# Nanobody variants against a DUF2493 domain-containing protein

The target is a DUF2493 domain-containing protein.

Target sequence: MKELRVIIAGGRDFDDFPLLMNKCIEIIAEETKKDDSLEKIRIVSGTARGADKLGEQYAQIAHYDVSRFSADWDTYGKSAGYRRNAEMAKFASEDGNIGVLIVFWDGKSRGTKHMIDLAKRYGLDVHIVSY

Starting nanobody sequence: QLQLVETGGGLVKPGGSLRLSCVVSGFIVSEEFWAWVRQAPGKELEWVSTIHSEEGVPYYEDSVRGRFTISTDNAKNTLYLQMSSLKPEDTAVYYCARDNGGFLFSPKGLDPWGQGTQVTVSS

Here is the predicted structure of the unmutated complex.
């Protein structure tokens, strides 16, 4: 089963759900047009506050399955978020699936920049939404 | 159980108007994505319009943009399609559907629809 795996990520202070939903609708429609063999859409969430949580809310409304990746702060401390981001990027691009990052970025967050850089290394299609 | 009842179709002349209604039971209209789709004789299903009423932003297939308006009345749990400037090409059976994990702007993955309502645009 070939999936479109969409990471929805961004700032912890992002709270504009209408913007997120409308951008996700448009970007996902664009990406699904590229490949007629896609059978399923899956949302990939880092479970953080802000954009991650709103992405899960969008998935619930749209009835998409969600794969959740939590950071293990107890084990890895400050590097936990970066490790979780690498796991998501790998998951989104593995097994012949089509990986997409939709990221809501204030232009300043270094964690968000790291997610973007990882997505590019793993060959995901990257869509940056400034707020 | 989801039940959808489409009404409001009929025979109109080119340039005319109709308002289609879809009464929904089993789901709350404000909480879901809803679509109108249509099927012309001998043709495949075609996506027409989509809305999520809580967020209020509608989407339209290119050939109907500016002529059709999708809307909801949450108090009546009803979805509408206001059709204006109707053309012979709009002749079809029109269905409303809940979008349940489907591919937006496509009939792919839409939930079961009702019986539909016939719209015929003819001189």
């Amino acid at each position: 089963m070939k999936e479109l795996r969409v990471i929805i990520a961004g700032g912890r202070d992002f709270d504009d759900f209408p913007l997120l939903m409308n951008k996700c609708i448009e970007i996902i429609a664009e990406e699904t047009k590229k490949d007629d063999s896609l059978e399923k859409i899956r949302i990939v969430s880092g479970t953080a506050r802000g954009a991650d949580k709103l992405g899960e809310q969008y998935a619930q409304i749209a009835h998409y399955d969600v794969s959740r990746f939590s950071a293990d702060w107890d084990t890895y401390g400050k590097s936990a978020g970066y490790r979780r981001n690498a796991e998501m990027a790998k998951f989104a691009s593995e097994d012949g699936n089509i990986g997409v990052l939709i990221v809501f970025w204030d232009g300043k967050s270094r964690g968000t920049k790291h997610m973007i850089d990882l997505a590019k290394r793993y060959g995901l299609d990257v869509h940056i939404v400034s707020y | 159980q989801l039940q959808l009842v489409e009404t409001g179709g009929g025979l109109v002349k080119p340039g005319g108007s109709l308002r289609l209604s879809c009464v929904v039971s089993g789901f709350i209209v404000s909480e879901e994505f809803w679509a109108w789709v249509r099927q012309a004789p001998g043709k495949e299903l075609e996506w027409v319009s989509t809305i999520h009423s809580e967020e209020g932003v509608p989407y339209y297939e290119d050939s109907v943009r500016g002529r059709f308006t999708i809307s909801t009345d949450n108090a009546k749990n009803t979805l509408y399609l206001q059709m204006s400037s109707l053309k012979p090409e709009d002749t079809a059976v029109y269905y409303c559907a809940r979008d349940n994990g489907g591919f937006l702007f496509s009939p792919k993955g839409l939930d079961p629809w009702g019986q539909g309502t016939q719209v015929t645009v003819s001189s």

Every structure and effect described here is a computer prediction, not a measurement.

## The binder's loops around target Ala62 and His63

What happens when the nanobody takes p.Glu32Ser in CDR1 and p.Gly101Trp in CDR3?

The pair is predicted to impair binding severely. In the starting design, Glu32 hydrogen-bonds to target His63, and Gly101 forms a backbone-to-backbone hydrogen bond with target Ala62. The mutant cannot be placed reliably on the target. Such a close backbone approach may leave no room for tryptophan, though either mutation could be responsible.

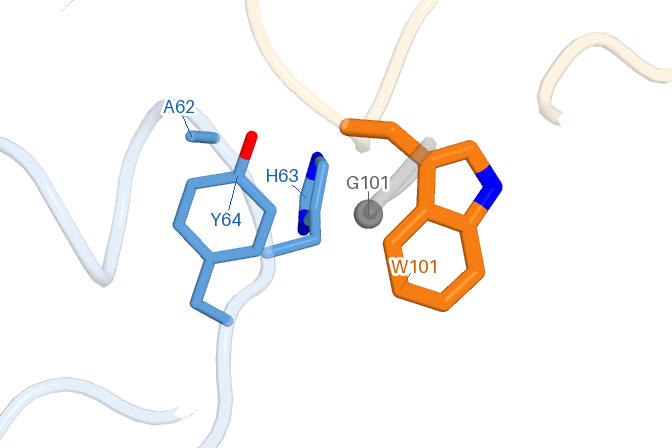
p.Gly101Trp, with the old side chain gray, the new one orange, and target Ala62, His63 and Tyr64 blue. Throughout, dashed lines are the polar contacts of just the one model drawn; the text counts only contacts that most of the models share.

How does p.Tyr59Leu in CDR2 fare with p.Asn100Gln and p.Gly101Tyr in CDR3?

Predicted binding is greatly impaired, and the mutant's position is uncertain. Beforehand, Tyr59 hydrogen-bonds to target Asn22 and rests against Ile25, while binder Asn100 meets target His63. Leucine lacks tyrosine's hydroxyl, and a large ring again replaces Gly101, but these effects cannot be separated.

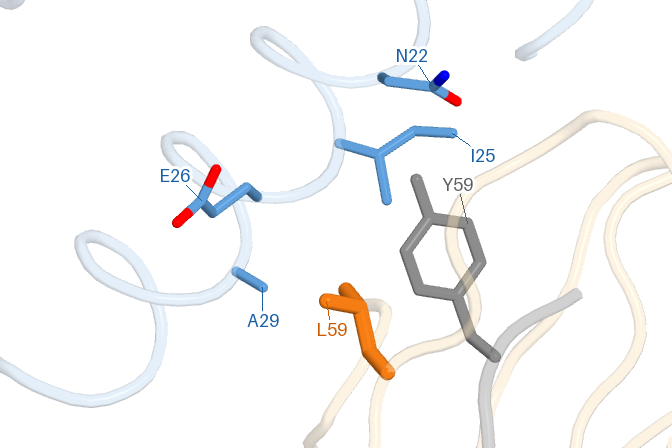
p.Tyr59Leu beside target Asn22, Ile25, Glu26 and Ala29.

What does p.Arg98Gly do at the base of CDR3?

It is predicted to impair binding sharply, leaving no dependable model of the complex. Arg98 only grazes target His63, so its contacts do not explain the loss. Glycine may make the loop too flexible.

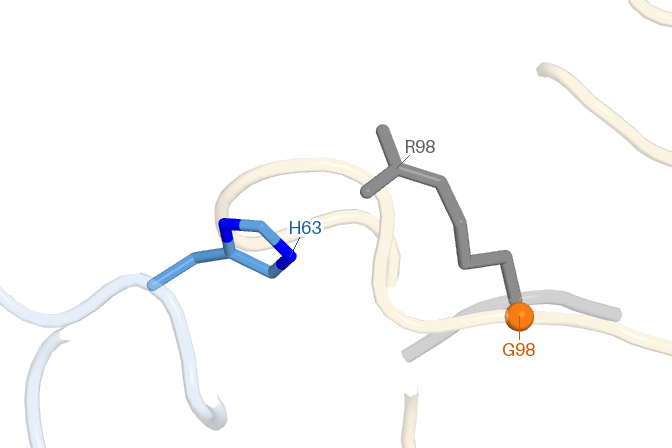
p.Arg98Gly near target His63.

What follows from p.Phe33Met in CDR1 with p.Arg98His and p.Phe103Arg in CDR3?

The model predicts heavily impaired binding and finds no convincing arrangement. Binder Phe33 originally contacts the target's helical residues Met21, Ile25, Ile61 and Ala62. Binder Phe103 lies against target Thr32 and the stretch from Leu38 to Ile41. Losing both rings plausibly costs nonpolar packing, although the change at 98 may contribute.

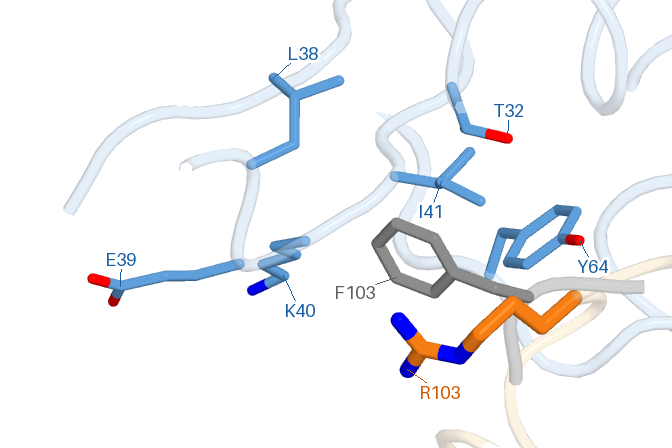
p.Phe103Arg among target Thr32, Leu38 to Ile41, and Tyr64.

What is the effect of p.Asp99Ser in CDR3?

It is predicted to improve binding greatly, and this mutant becomes the current lead. Both aspartate and serine merely brush target His63, while binder Phe105 trades target Ile25 for Lys33. The benefit may be indirect, with a small, uncharged residue letting the loop settle differently.

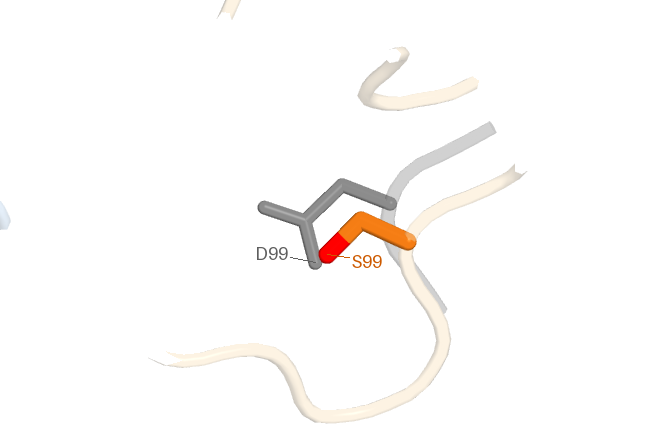
p.Asp99Ser, with no target residue near enough to be drawn.

## The target helices and the neighboring His63

How do p.Ser53Asp and p.Glu55Tyr in CDR2 combine with p.Asn100Arg?

Together they are predicted to impair binding severely relative to the current lead. Position 53 has no stable target contact in either form. Tyr55 keeps glutamate's contacts with target Phe17 and Met21 and adds Ile61. Arg100 lies against target His63, which asparagine only skims in the current lead, but binder Arg98 loses a hydrogen bond to that histidine. The two arginines may compete, though no mutation is tested alone.

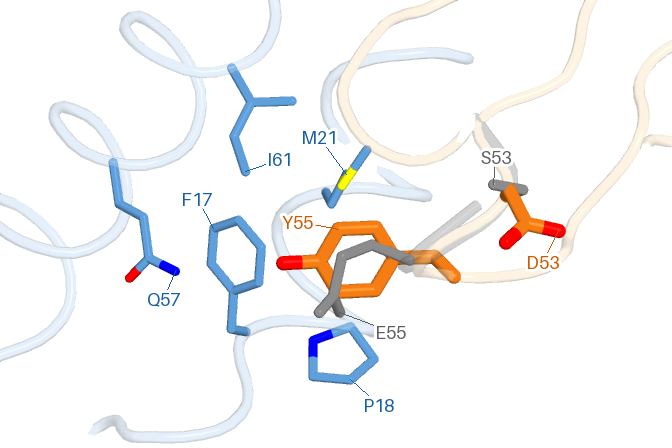
p.Glu55Tyr and p.Ser53Asp with target Phe17, Met21 and Ile61.

What if p.Glu55Tyr is paired with p.Phe105Pro in CDR3?

Modelled binding is badly impaired, with no trustworthy placement. In the current lead, Glu55 touches target Phe17 and Met21, and Phe105 covers target Ala29 and Lys33. Proline removes an aromatic surface and constrains the backbone, which could distort CDR3, but Tyr55 may share the blame.

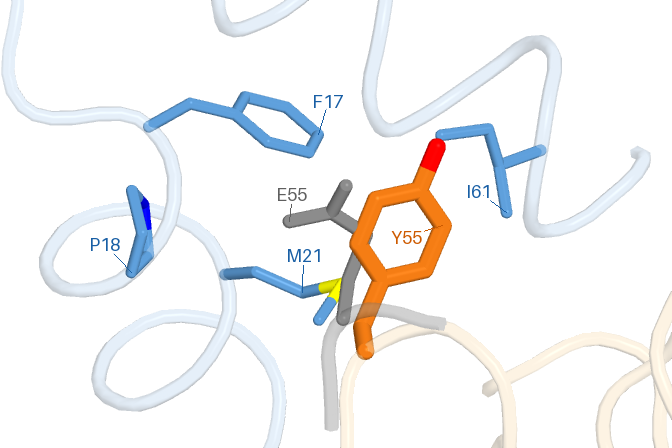
p.Glu55Tyr near target Phe17, Pro18, Met21 and Ile61.

What comes of changing CDR1 with p.Ile28Thr, p.Glu32Tyr and p.Trp34Met?

The trio is predicted to improve binding, and all three join Ser99 in the current lead. Tyr32 packs against target His63 in place of glutamate's hydrogen bond, and the backbone of binder Glu31 now bonds to that histidine. Positions 28 and 34 make no lasting target contact before or after.

Elsewhere, binder Glu55 gains target Ile61 as Phe33 loses it, and Phe105 regains target Ile25. Hydrogen bonds from binder Arg98 to target His63 and from binder Gly102 to target Tyr64 disappear. The new ring is a plausible source of the gain, but this mutant does not isolate it.

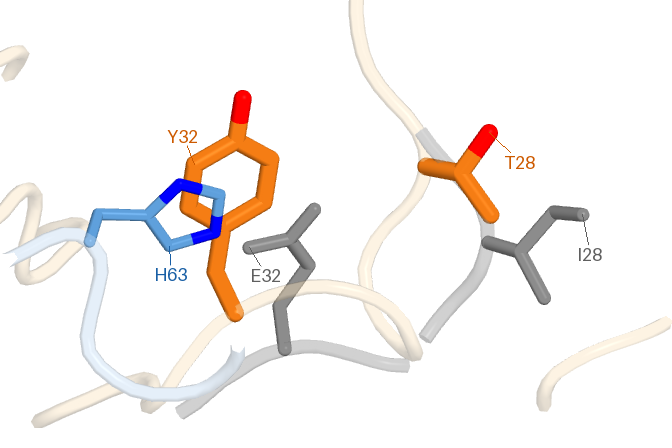
p.Glu32Tyr and p.Ile28Thr with target His63.

How does the current lead respond to p.Glu55Tyr and p.Gly56Arg in CDR2 plus p.Leu104Asn in CDR3?

Binding is predicted to be greatly impaired, and the complex is unresolved. Before the change, Glu55 contacts target Met21 and Ile61, Gly56 just reaches target Met21, and Leu104 sits on target Ile25. A charged arginine and a polar asparagine probably suit this hydrophobic surface poorly. Tyr55 appears only alongside other mutations, so its own effect is unknown.

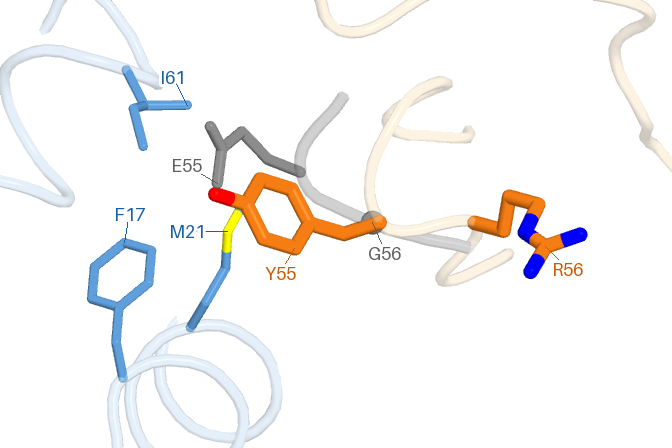
p.Glu55Tyr and p.Gly56Arg beside target Phe17, Met21 and Ile61.

## CDR3 and the target loop around Leu38

What does p.Lys108Ser do in CDR3?

It is predicted to impair binding. Lys108 donates hydrogen bonds to the backbone of target Asp36 and Leu38, whereas serine holds no consistent contact. It is probably too short to reach those carbonyl oxygens.

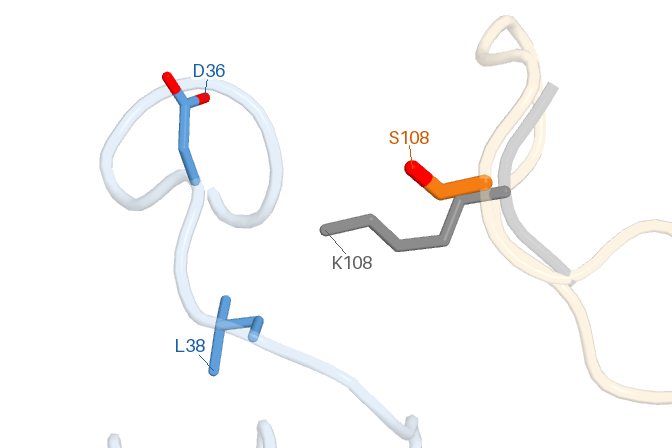
p.Lys108Ser opposite target Asp36 and Leu38.

What about p.Glu55Leu together with p.Phe103Trp?

This pair is predicted to improve binding, and both enter the current lead. Leu55 keeps target Met21 but lets go of Ile61. Trp103 meets the same target residues as phenylalanine: Thr32, Leu38, Glu39, Lys40 and Ile41. Binder Phe33 meanwhile loses target Met21 and Ile25. The larger ring may fill its site better, or leucine may suit methionine better than a charged residue does.

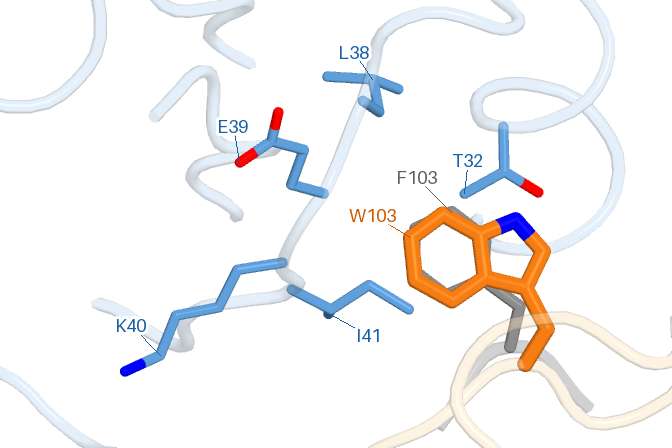
p.Phe103Trp against target Thr32 and Leu38 to Ile41.

How does p.Lys108Phe compare with the current lead?

Predicted binding is impaired. Phenylalanine leans on target Glu39, but its ring cannot supply lysine's hydrogen bonds to the backbone of target Asp36 and Leu38. Taken with the serine mutant, this suggests that position 108 needs both reach and a hydrogen-bond donor.

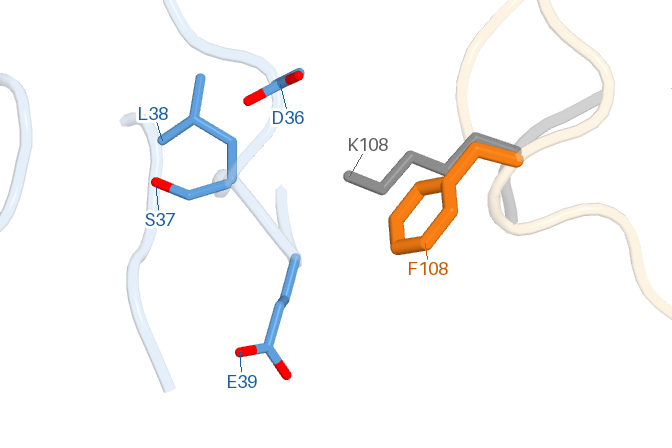
p.Lys108Phe along target Asp36, Ser37, Leu38 and Glu39.

## Aromatic positions across the binder's loops

What happens when p.Tyr32Glu restores the starting residue in CDR1?

The reversal is predicted to impair binding severely. Glu32 recovers its hydrogen bond to target His63, but the ring packing and binder Glu31's backbone bond to that histidine are lost. Binder Phe33 regains target Ile25 and Ile61, and Gly102 bonds to target Tyr64 again, without making up the difference. This single mutation shows that tyrosine is favored here, perhaps because its broad face suits the histidine ring.

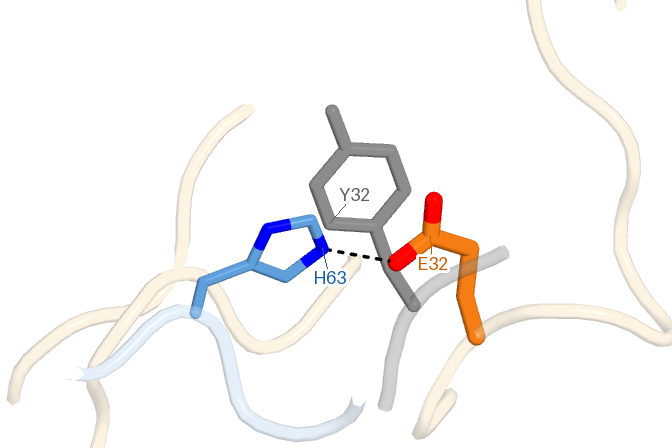
p.Tyr32Glu next to target His63.

Where do p.Tyr59Leu and p.Trp103Gln leave the design?

They are expected to impair binding greatly, and no reliable docking emerges. In the current lead, Tyr59 rests on target Ile25, while Trp103 spans target Thr32 and Leu38 to Ile41. Both replacements are smaller and glutamine is polar, so lost packing at either site is a reasonable explanation.

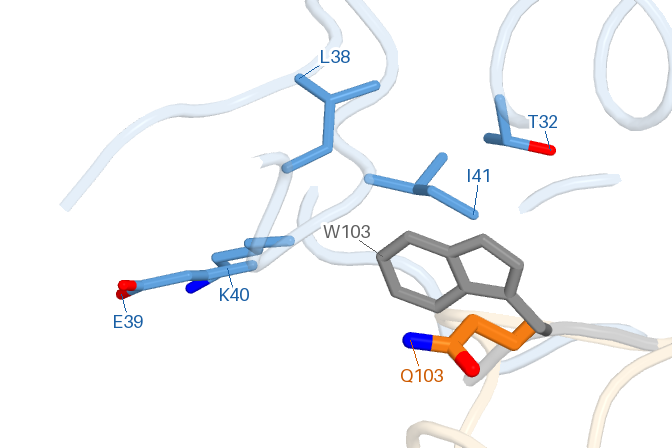
p.Trp103Gln with target Thr32 and Leu38 to Ile41.

What results from p.His52Ile and p.Leu55Ile in CDR2 with p.Trp103Thr?

Computed binding is strongly impaired. Position 52 shifts from target Ile61 to Met21, and position 55 stays on Met21. Thr103 makes only glancing contact with target Ile28, Ala29, Thr32, Ile41 and Tyr64. Binder Phe33 regains target Ile61, and hydrogen bonds return from binder Tyr59 and Gly102 to target Asn22 and Tyr64, respectively. Losing tryptophan's broad contact seems the likeliest cause, though the CDR2 mutations may matter too.

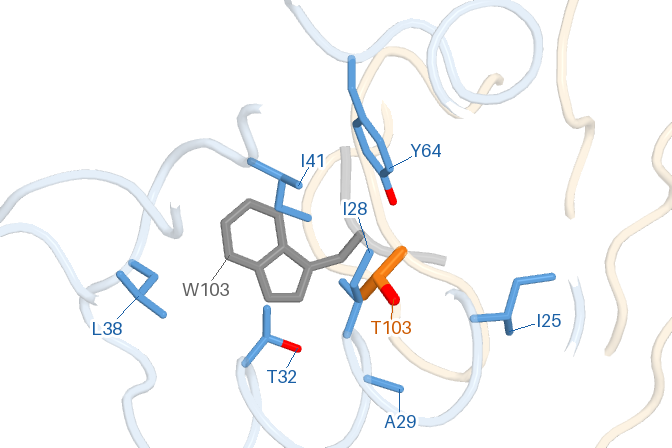
p.Trp103Thr among target Ile28, Ala29, Thr32, Leu38, Ile41 and Tyr64.

How do p.Glu31Ser and p.Tyr32Ser in CDR1 fare with p.His52Val?

They are predicted to impair binding by a wide margin. Positions 31 and 32 give up their backbone bond and packing with target His63 and only graze Ile61. Position 52 moves from target Ile61 to Met21. Binder Phe33 picks up target Met21, Ile25 and Tyr58, while Lys108 loses its bond to target Asp36. The binder appears to shift without its hold on His63, although no single mutation can be blamed.

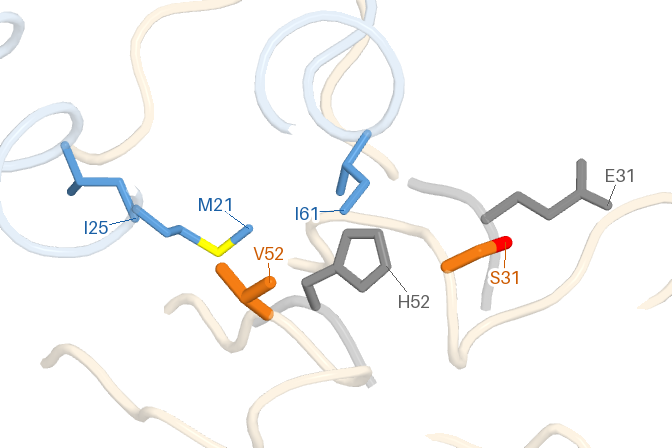
p.His52Val and p.Glu31Ser with target Met21, Ile25 and Ile61.

## The whole interface

Which design ranks highest?

It carries p.Ile28Thr, p.Glu32Tyr, p.Trp34Met, p.Glu55Leu, p.Asp99Ser and p.Phe103Trp. Together these are predicted to improve binding greatly over the start, with a confidently modelled interface.

Its sequence: QLQLVETGGGLVKPGGSLRLSCVVSGFTVSEYFMAWVRQAPGKELEWVSTIHSELGVPYYEDSVRGRFTISTDNAKNTLYLQMSSLKPEDTAVYYCARSNGGWLFSPKGLDPWGQGTQVTVSS

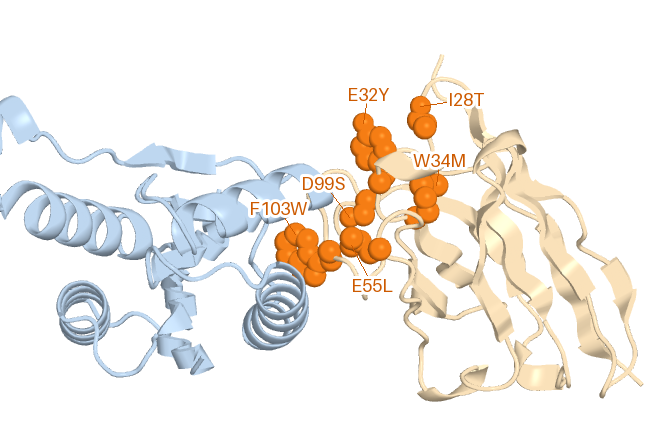
The final complex, with the target pale blue, the binder pale orange, and side chains that differ from the start as orange spheres.

What does this target want from a binder?

The predictions favor a large aromatic residue at binder position 103, against target Thr32 and Leu38 to Ile41, and tyrosine at 32, against target His63. Along the target helices, the best design places binder Tyr59, Leu104 and Phe105 on Ile25, with Phe105 also reaching Ala29. Binder Leu55, His52 and Phe33 meet target Met21, Ile61 and Ala62, respectively.

Around this largely nonpolar packing, the favored hydrogen bonds involve backbone atoms: binder Glu31 with target His63, Gly101 with target Ala62, and the long Lys108 side chain with target Asp36 and Leu38. Serine is much preferred to aspartate at 99, despite scant direct contact.

Single mutations argue against glutamate at 32, glycine at 98, and serine or phenylalanine at 108. Less certainly, because they come in combinations, the predictions also disfavor bulky residues at 101, small or polar ones at 103, asparagine at 104, proline at 105 and tyrosine at 55.